# Mutating a minibinder against a Hikeshi-like domain

The target is a Hikeshi-like N-terminal domain-containing protein from Pancrustacea.

Target sequence: MLGIIVSGRLVQTDFQQIYENQFLINVPDADNVNHIVIFLTGAIPFPEGTGGAVYFSWPDPSAPPNWQFLGYISNTKPSAIFKISSLKKNHEFENSNLSIFGVDKISHVAQIGISVEPLTKLLSNLLQLCLL

Starting binder sequence: GGDIDVDKFVDLLNKGAKKGALAAFAVFAQYTYYVKNDKKKRKEFLKKLKKLEKKASDKQKSVYELLIEFFLLEFN

A model of the two together, with the target as the first chain:
Amino acid sequence: MLGIIVSGRLVQTDFQQIYENQFLINVPDADNVNHIVIFLTGAIPFPEGTGGAVYFSWPDPSAPPNWQFLGYISNTKPSAIFKISSLKKNHEFENSNLSIFGVDKISHVAQIGISVEPLTKLLSNLLQLCLL
Amino acid sequence: GGDIDVDKFVDLLNKGAKKGALAAFAVFAQYTYYVKNDKKKRKEFLKKLKKLEKKASDKQKSVYELLIEFFLLEFN
């Protein structure tokens, strides 16, 4: 149903269905990922009148996931580019300095969630985002 | 060994786009994986991708437009 492109990686279609209308994929080693493409593969369309709300979560091991709405895809807009580089919460803990001294591999796994929702709701959320 | 054949990937991308989005995106992703460190091959690919977009049917044109935009954001 869904696919993701990360530059310099092979295409991924292995979204996990978490609930009837919710899909999740992890993007490992996400520190240098700036943009992604989310797309419908063409195998299964969204139900009539619905689309896919695209959410992003940057990991914070000390807190529950914080999901940020990026935008949407739909049967008439089946693929889109989403920028995630500005949404990463950079607690500027100089991890590059630690990698000079230590063997610890900094591994940030971003999460991409897709929620199938009525288009009227998705357009309302986009309007809200533009006003804020 | 062998040089990456940009014309082969462009041909595969065009054929994939006629089959559907997954096929086109899979070929495109494979190319970015393969040429991430070859600026000359990336530049050649972009030029040929723009030619495909100009010749594309209305149905396929949006796919090529998106791939061109993504390529420019990530490699330019």

However plausible they look, all structures and binding effects here are computed, not measured.

## Design 1: Glu74Lys

Glu74Lys, in binder helix 4, is predicted to be strongly deleterious. The glutamate rests against target Ser7 and His35 and hydrogen-bonds to the histidine. With lysine, the binder cannot be placed reliably. Lysine reverses the charge and cannot accept a hydrogen bond, so it probably fails as a partner for His35. The starting design remains the baseline.

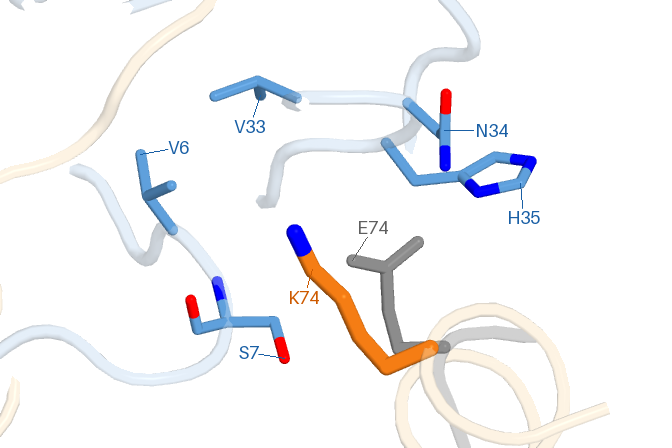
Glu74Lys laid onto the starting pose near target Ser7, Asn34 and His35, with the old side chain gray, the new one orange and target residues blue. The close-ups each come from a single predicted structure, whose polar contacts are dashed; the discussion ignores those that don't recur across predictions.

## Design 2: Tyr33Trp

Tyr33Trp, in helix 2, is predicted to be neutral. Both rings lie against the target loop formed by Gly8, Arg9 and Leu10. The larger indole finds no new partner, which suggests that extra aromatic surface adds little here. Tyr33 stays.

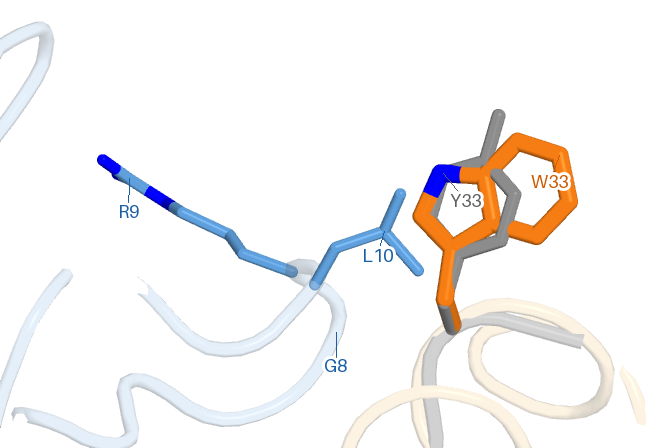
Tyr33Trp beside target Gly8, Arg9 and Leu10.

## Design 3: Tyr33Phe

With Tyr33Phe, predicted affinity is about unchanged. Phenylalanine covers the same target loop residues without the hydroxyl, so the ring appears to be the useful part. The baseline keeps its tyrosine.

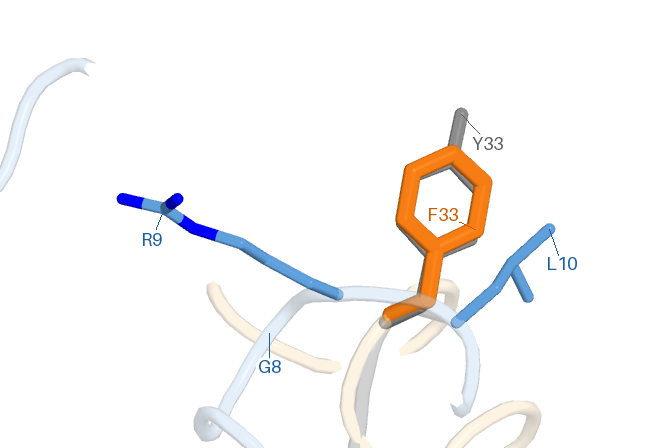
Tyr33Phe against target Gly8, Arg9 and Leu10.

## Design 4: Leu66Ile

Leu66Ile, in helix 4, is predicted to be beneficial. Leucine touches the target's strands at Val37, Ser79, Ala80 and Ile81, and isoleucine keeps all but Ala80. Isoleucine is equally large but branches nearer the backbone and may fit this surface better, although the contacts alone do not explain the gain. This design becomes the baseline.

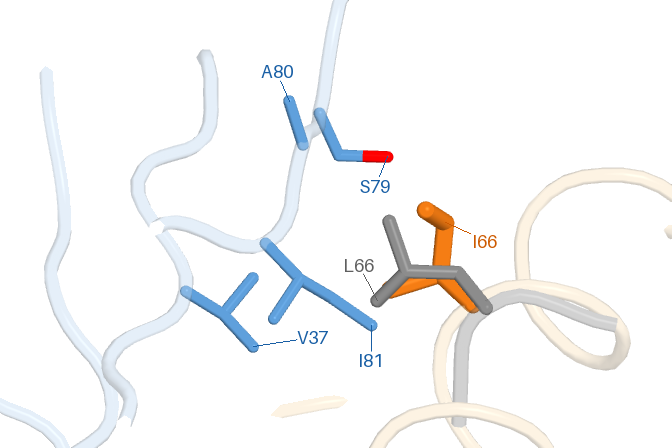
Leu66Ile among target Val37, Ser79, Ala80 and Ile81.

## Design 5: Leu73Phe

Predicted affinity falls sharply with Leu73Phe. Both side chains reach from helix 4 to target His35 and Ile81, so no lost partner accounts for the drop. The rigid ring may be too bulky for a space that leucine fills comfortably. Leu73 is retained.

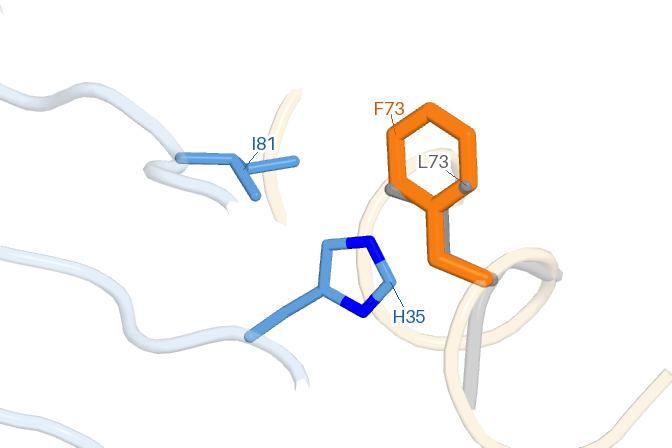
Leu73Phe next to target His35 and Ile81.

## Design 6: Phe70Met

The Phe70Met design is expected to be a much weaker binder. From helix 4, phenylalanine spans target Ile5, Ser7, His35, Ile36, Val37 and Ile81. Methionine keeps Ser7, His35 and Val37 but loses the isoleucines, and the hydrogen bond from binder Thr32 to the backbone of target Gly8 also disappears. This largely hydrophobic patch seems to need a broad, flat side chain, and Phe70 stays.

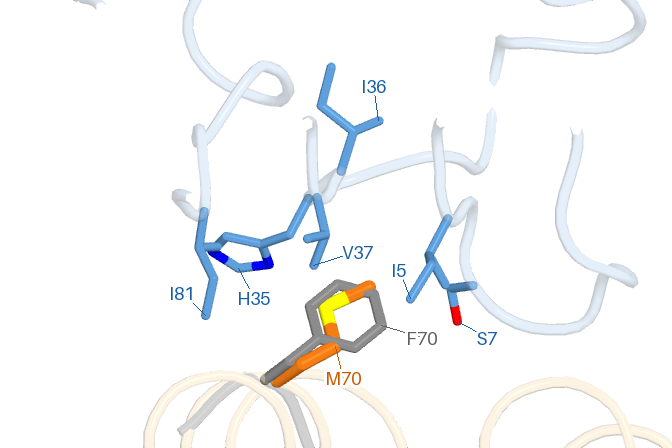
Phe70Met amid target Ile5, Ser7, His35, Ile36, Val37 and Ile81.

## Design 7: Leu22Met

Leu22Met, in helix 2, is predicted to be deleterious. Methionine preserves leucine's contacts with target Phe39 and Thr41 and extends to Thr13. That added reach may not repay the cost of ordering a more flexible chain. The mutation is dropped.

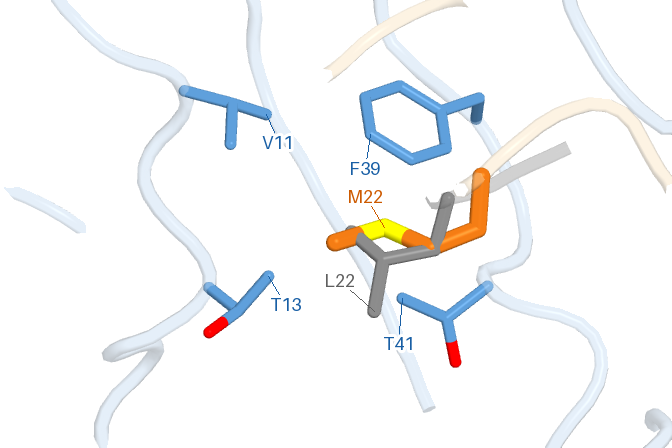
Leu22Met near target Thr13, Phe39 and Thr41.

## Design 8: Ala29Tyr

Ala29Tyr brings a steep fall in predicted affinity. The alanine's methyl group, on helix 2, nestles against target Leu10 and Val11, whereas the tyrosine design has no dependable docked structure. The helix probably runs too close to this loop to admit a ring. Ala29 remains.

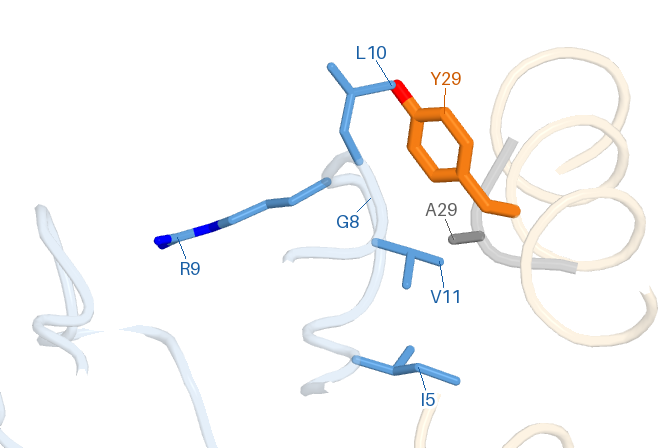
Ala29Tyr beside the target stretch from Gly8 to Val11, with Ile5 nearby.

## Design 9: Phe25Ile

Phe25Ile is predicted to be highly deleterious. This helix 2 phenylalanine bridges target Ile5, Phe39 and Ser79, and with isoleucine the binding mode becomes uncertain. Isoleucine is also hydrophobic, so the likely problem is shape: it is shorter and offers no aromatic face to Phe39. The baseline stands.

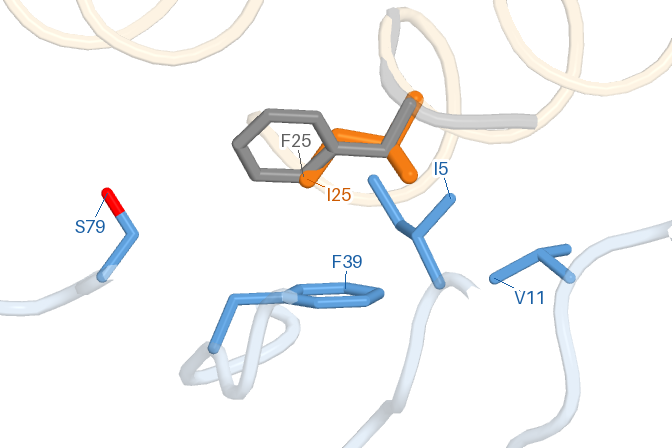
Phe25Ile among target Ile5, Val11, Phe39 and Ser79.

## Design 10: Ala21Tyr

Ala21Tyr is expected to give a weaker binder. The alanine, in helix 2, only grazes target Leu40. Tyrosine reaches target Pro78 and Ser79, but binder Ile66 loses contact with target Val37. These changes do not clearly explain the result, though a stiff ring may sit awkwardly here. Tyrosine is not adopted.

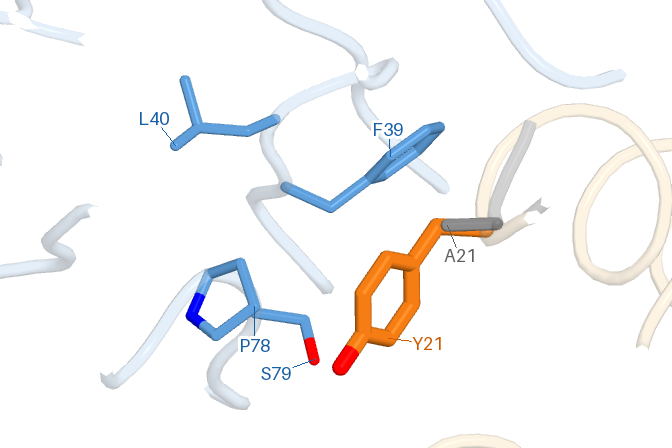
Ala21Tyr near target Phe39, Leu40, Pro78 and Ser79.

## Design 11: Phe75Ser

With Phe75Ser, near the end of helix 4, predicted affinity drops substantially. In the baseline the ring just brushes target Ser7, and serine makes no lasting contact with the target. Binder Thr32 also loses its hydrogen bond to the backbone of target Gly8. So large an effect from so light a contact suggests that the ring helps hold neighboring binder residues in position. Phe75 is kept.

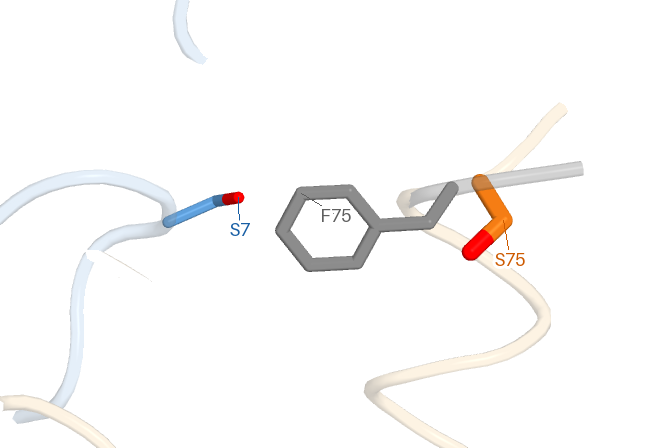
Phe75Ser beside target Ser7.

## Design 12: Glu74Met

The Glu74Met design is expected to bind far more weakly. Methionine still touches target Ser7 but loses both the packing and the hydrogen bond with His35. Binder Phe25 gains target Val37, while binder Thr32 and Tyr33 lose their hold on target Gly8. A nonpolar chain of similar length apparently cannot replace the carboxylate, so Glu74 stays.

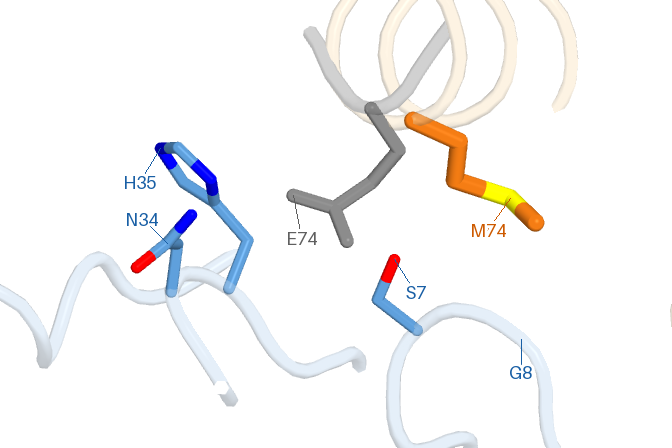
Glu74Met near target Ser7, Gly8, Asn34 and His35.

## Design 13: Phe70Val

Phe70Val is predicted to be severely deleterious. Where phenylalanine covers the patch around target Ile5, Val37 and Ile81, valine yields no trustworthy placement of the binder. As with methionine, hydrophobicity without the ring's breadth seems insufficient. The baseline is unchanged.

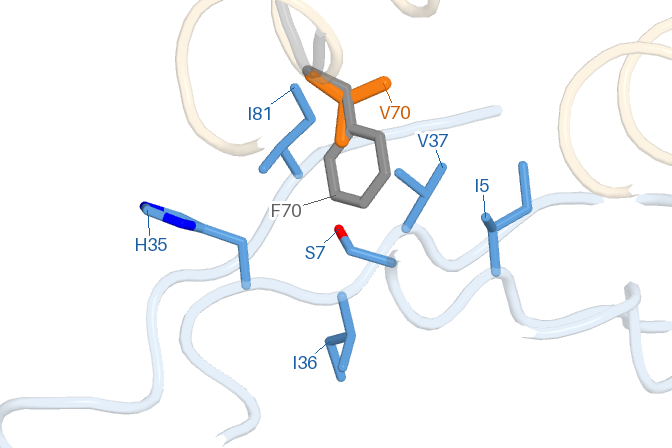
Phe70Val facing target Ile5, Ser7, His35, Ile36, Val37 and Ile81.

## Design 14: Ala21Arg

Predicted affinity rises with Ala21Arg. Alanine hardly reaches target Leu40, but arginine hydrogen-bonds to that residue's backbone and lies along target Phe39 and Pro78. Binder Ile66 meanwhile trades target Val37 for Ala80.

The Val37 contact also vanishes with Ala21Tyr, so its loss is unlikely to separate the outcomes. Arginine's advantage is more plausibly a flexible stem that follows the surface and delivers a hydrogen-bond donor to the backbone. This design, carrying Ala21Arg+Leu66Ile, becomes the baseline.

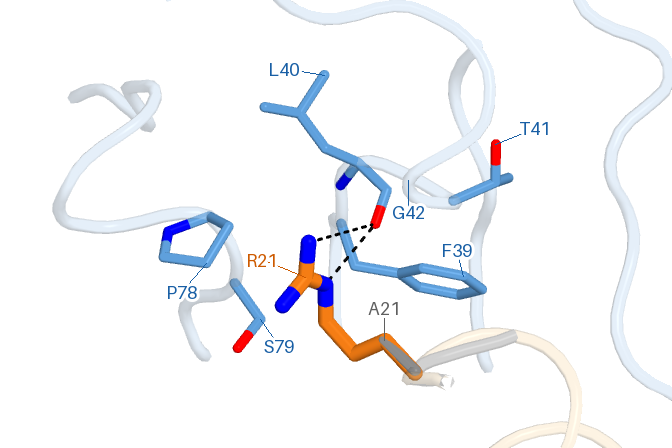
Ala21Arg among target Phe39, Leu40, Thr41, Pro78 and Ser79.

## Design 15: Val27Glu

Val27Glu, in helix 2, is predicted to be deleterious. Neither residue engages the target consistently. Elsewhere, binder Glu74 gains a hydrogen bond to target Ser7, and binder Phe28 loses contact with target Ile5. The effect is presumably indirect, perhaps because the new charge disturbs the binder's own packing. Val27 is retained.

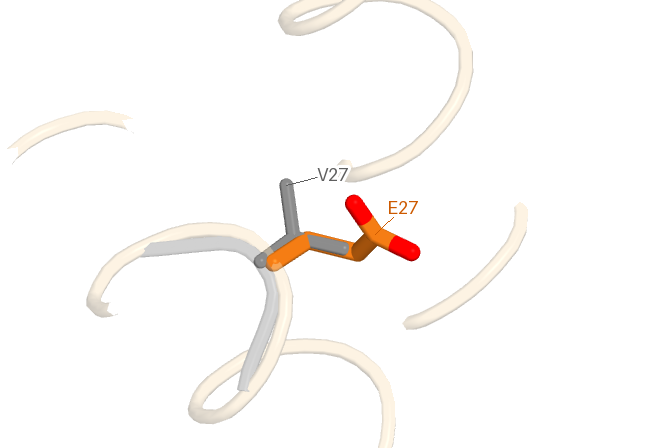
Val27Glu, with no target residue close enough to be drawn.

## Design 16: Glu74Asp

Glu74Asp lowers predicted affinity. In this baseline, glutamate touches target Ser7 and His35 and hydrogen-bonds to both the side chain and the backbone of the histidine. Aspartate keeps only Ser7. It has the same charge but is a methylene shorter, so reach appears to matter as well as chemistry. Glu74 stays.

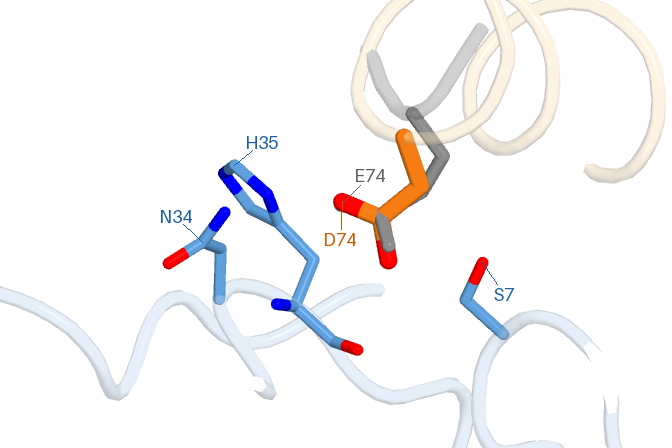
Glu74Asp near target Ser7, Asn34 and His35.

## The final design

The best design is Ala21Arg+Leu66Ile. It is expected to be a much stronger binder than the starting design, and its interface is modelled with confidence.

Final binder sequence: GGDIDVDKFVDLLNKGAKKGRLAAFAVFAQYTYYVKNDKKKRKEFLKKLKKLEKKASDKQKSVYEILIEFFLLEFN

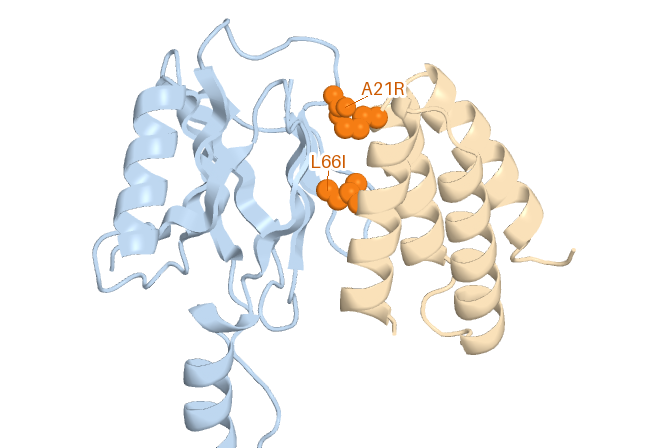
The final complex, with the target pale blue, the binder pale orange and the side chains of binder Arg21 and Ile66 as orange spheres.

## What this target wants from a binder

The predictions favor an interface carried by helices 2 and 4, with phenylalanines at binder positions 25 and 70 covering the target's strands around Ile5, Val37, Phe39 and Ile81. Around these rings, they favor branched aliphatic residues: isoleucine at 66 and leucine at 22 and 73. Position 29 does better with a small alanine against target Leu10 and Val11, while position 33 accepts any of the aromatic rings tried.

The favored polar contacts join binder Glu74 to target His35, binder Arg21 to the backbone of target Leu40, and binder Thr32 to the backbone of target Gly8. Binder Phe75 and Val27 also seem worth keeping, despite little or no direct contact.

The predictions argue against replacing the phenylalanines with nonaromatic residues, putting rings at 21, 29 or 73, using methionine at 22, or adding a negative charge at 27. At position 74, they disfavor shortening the glutamate, removing its charge or reversing it.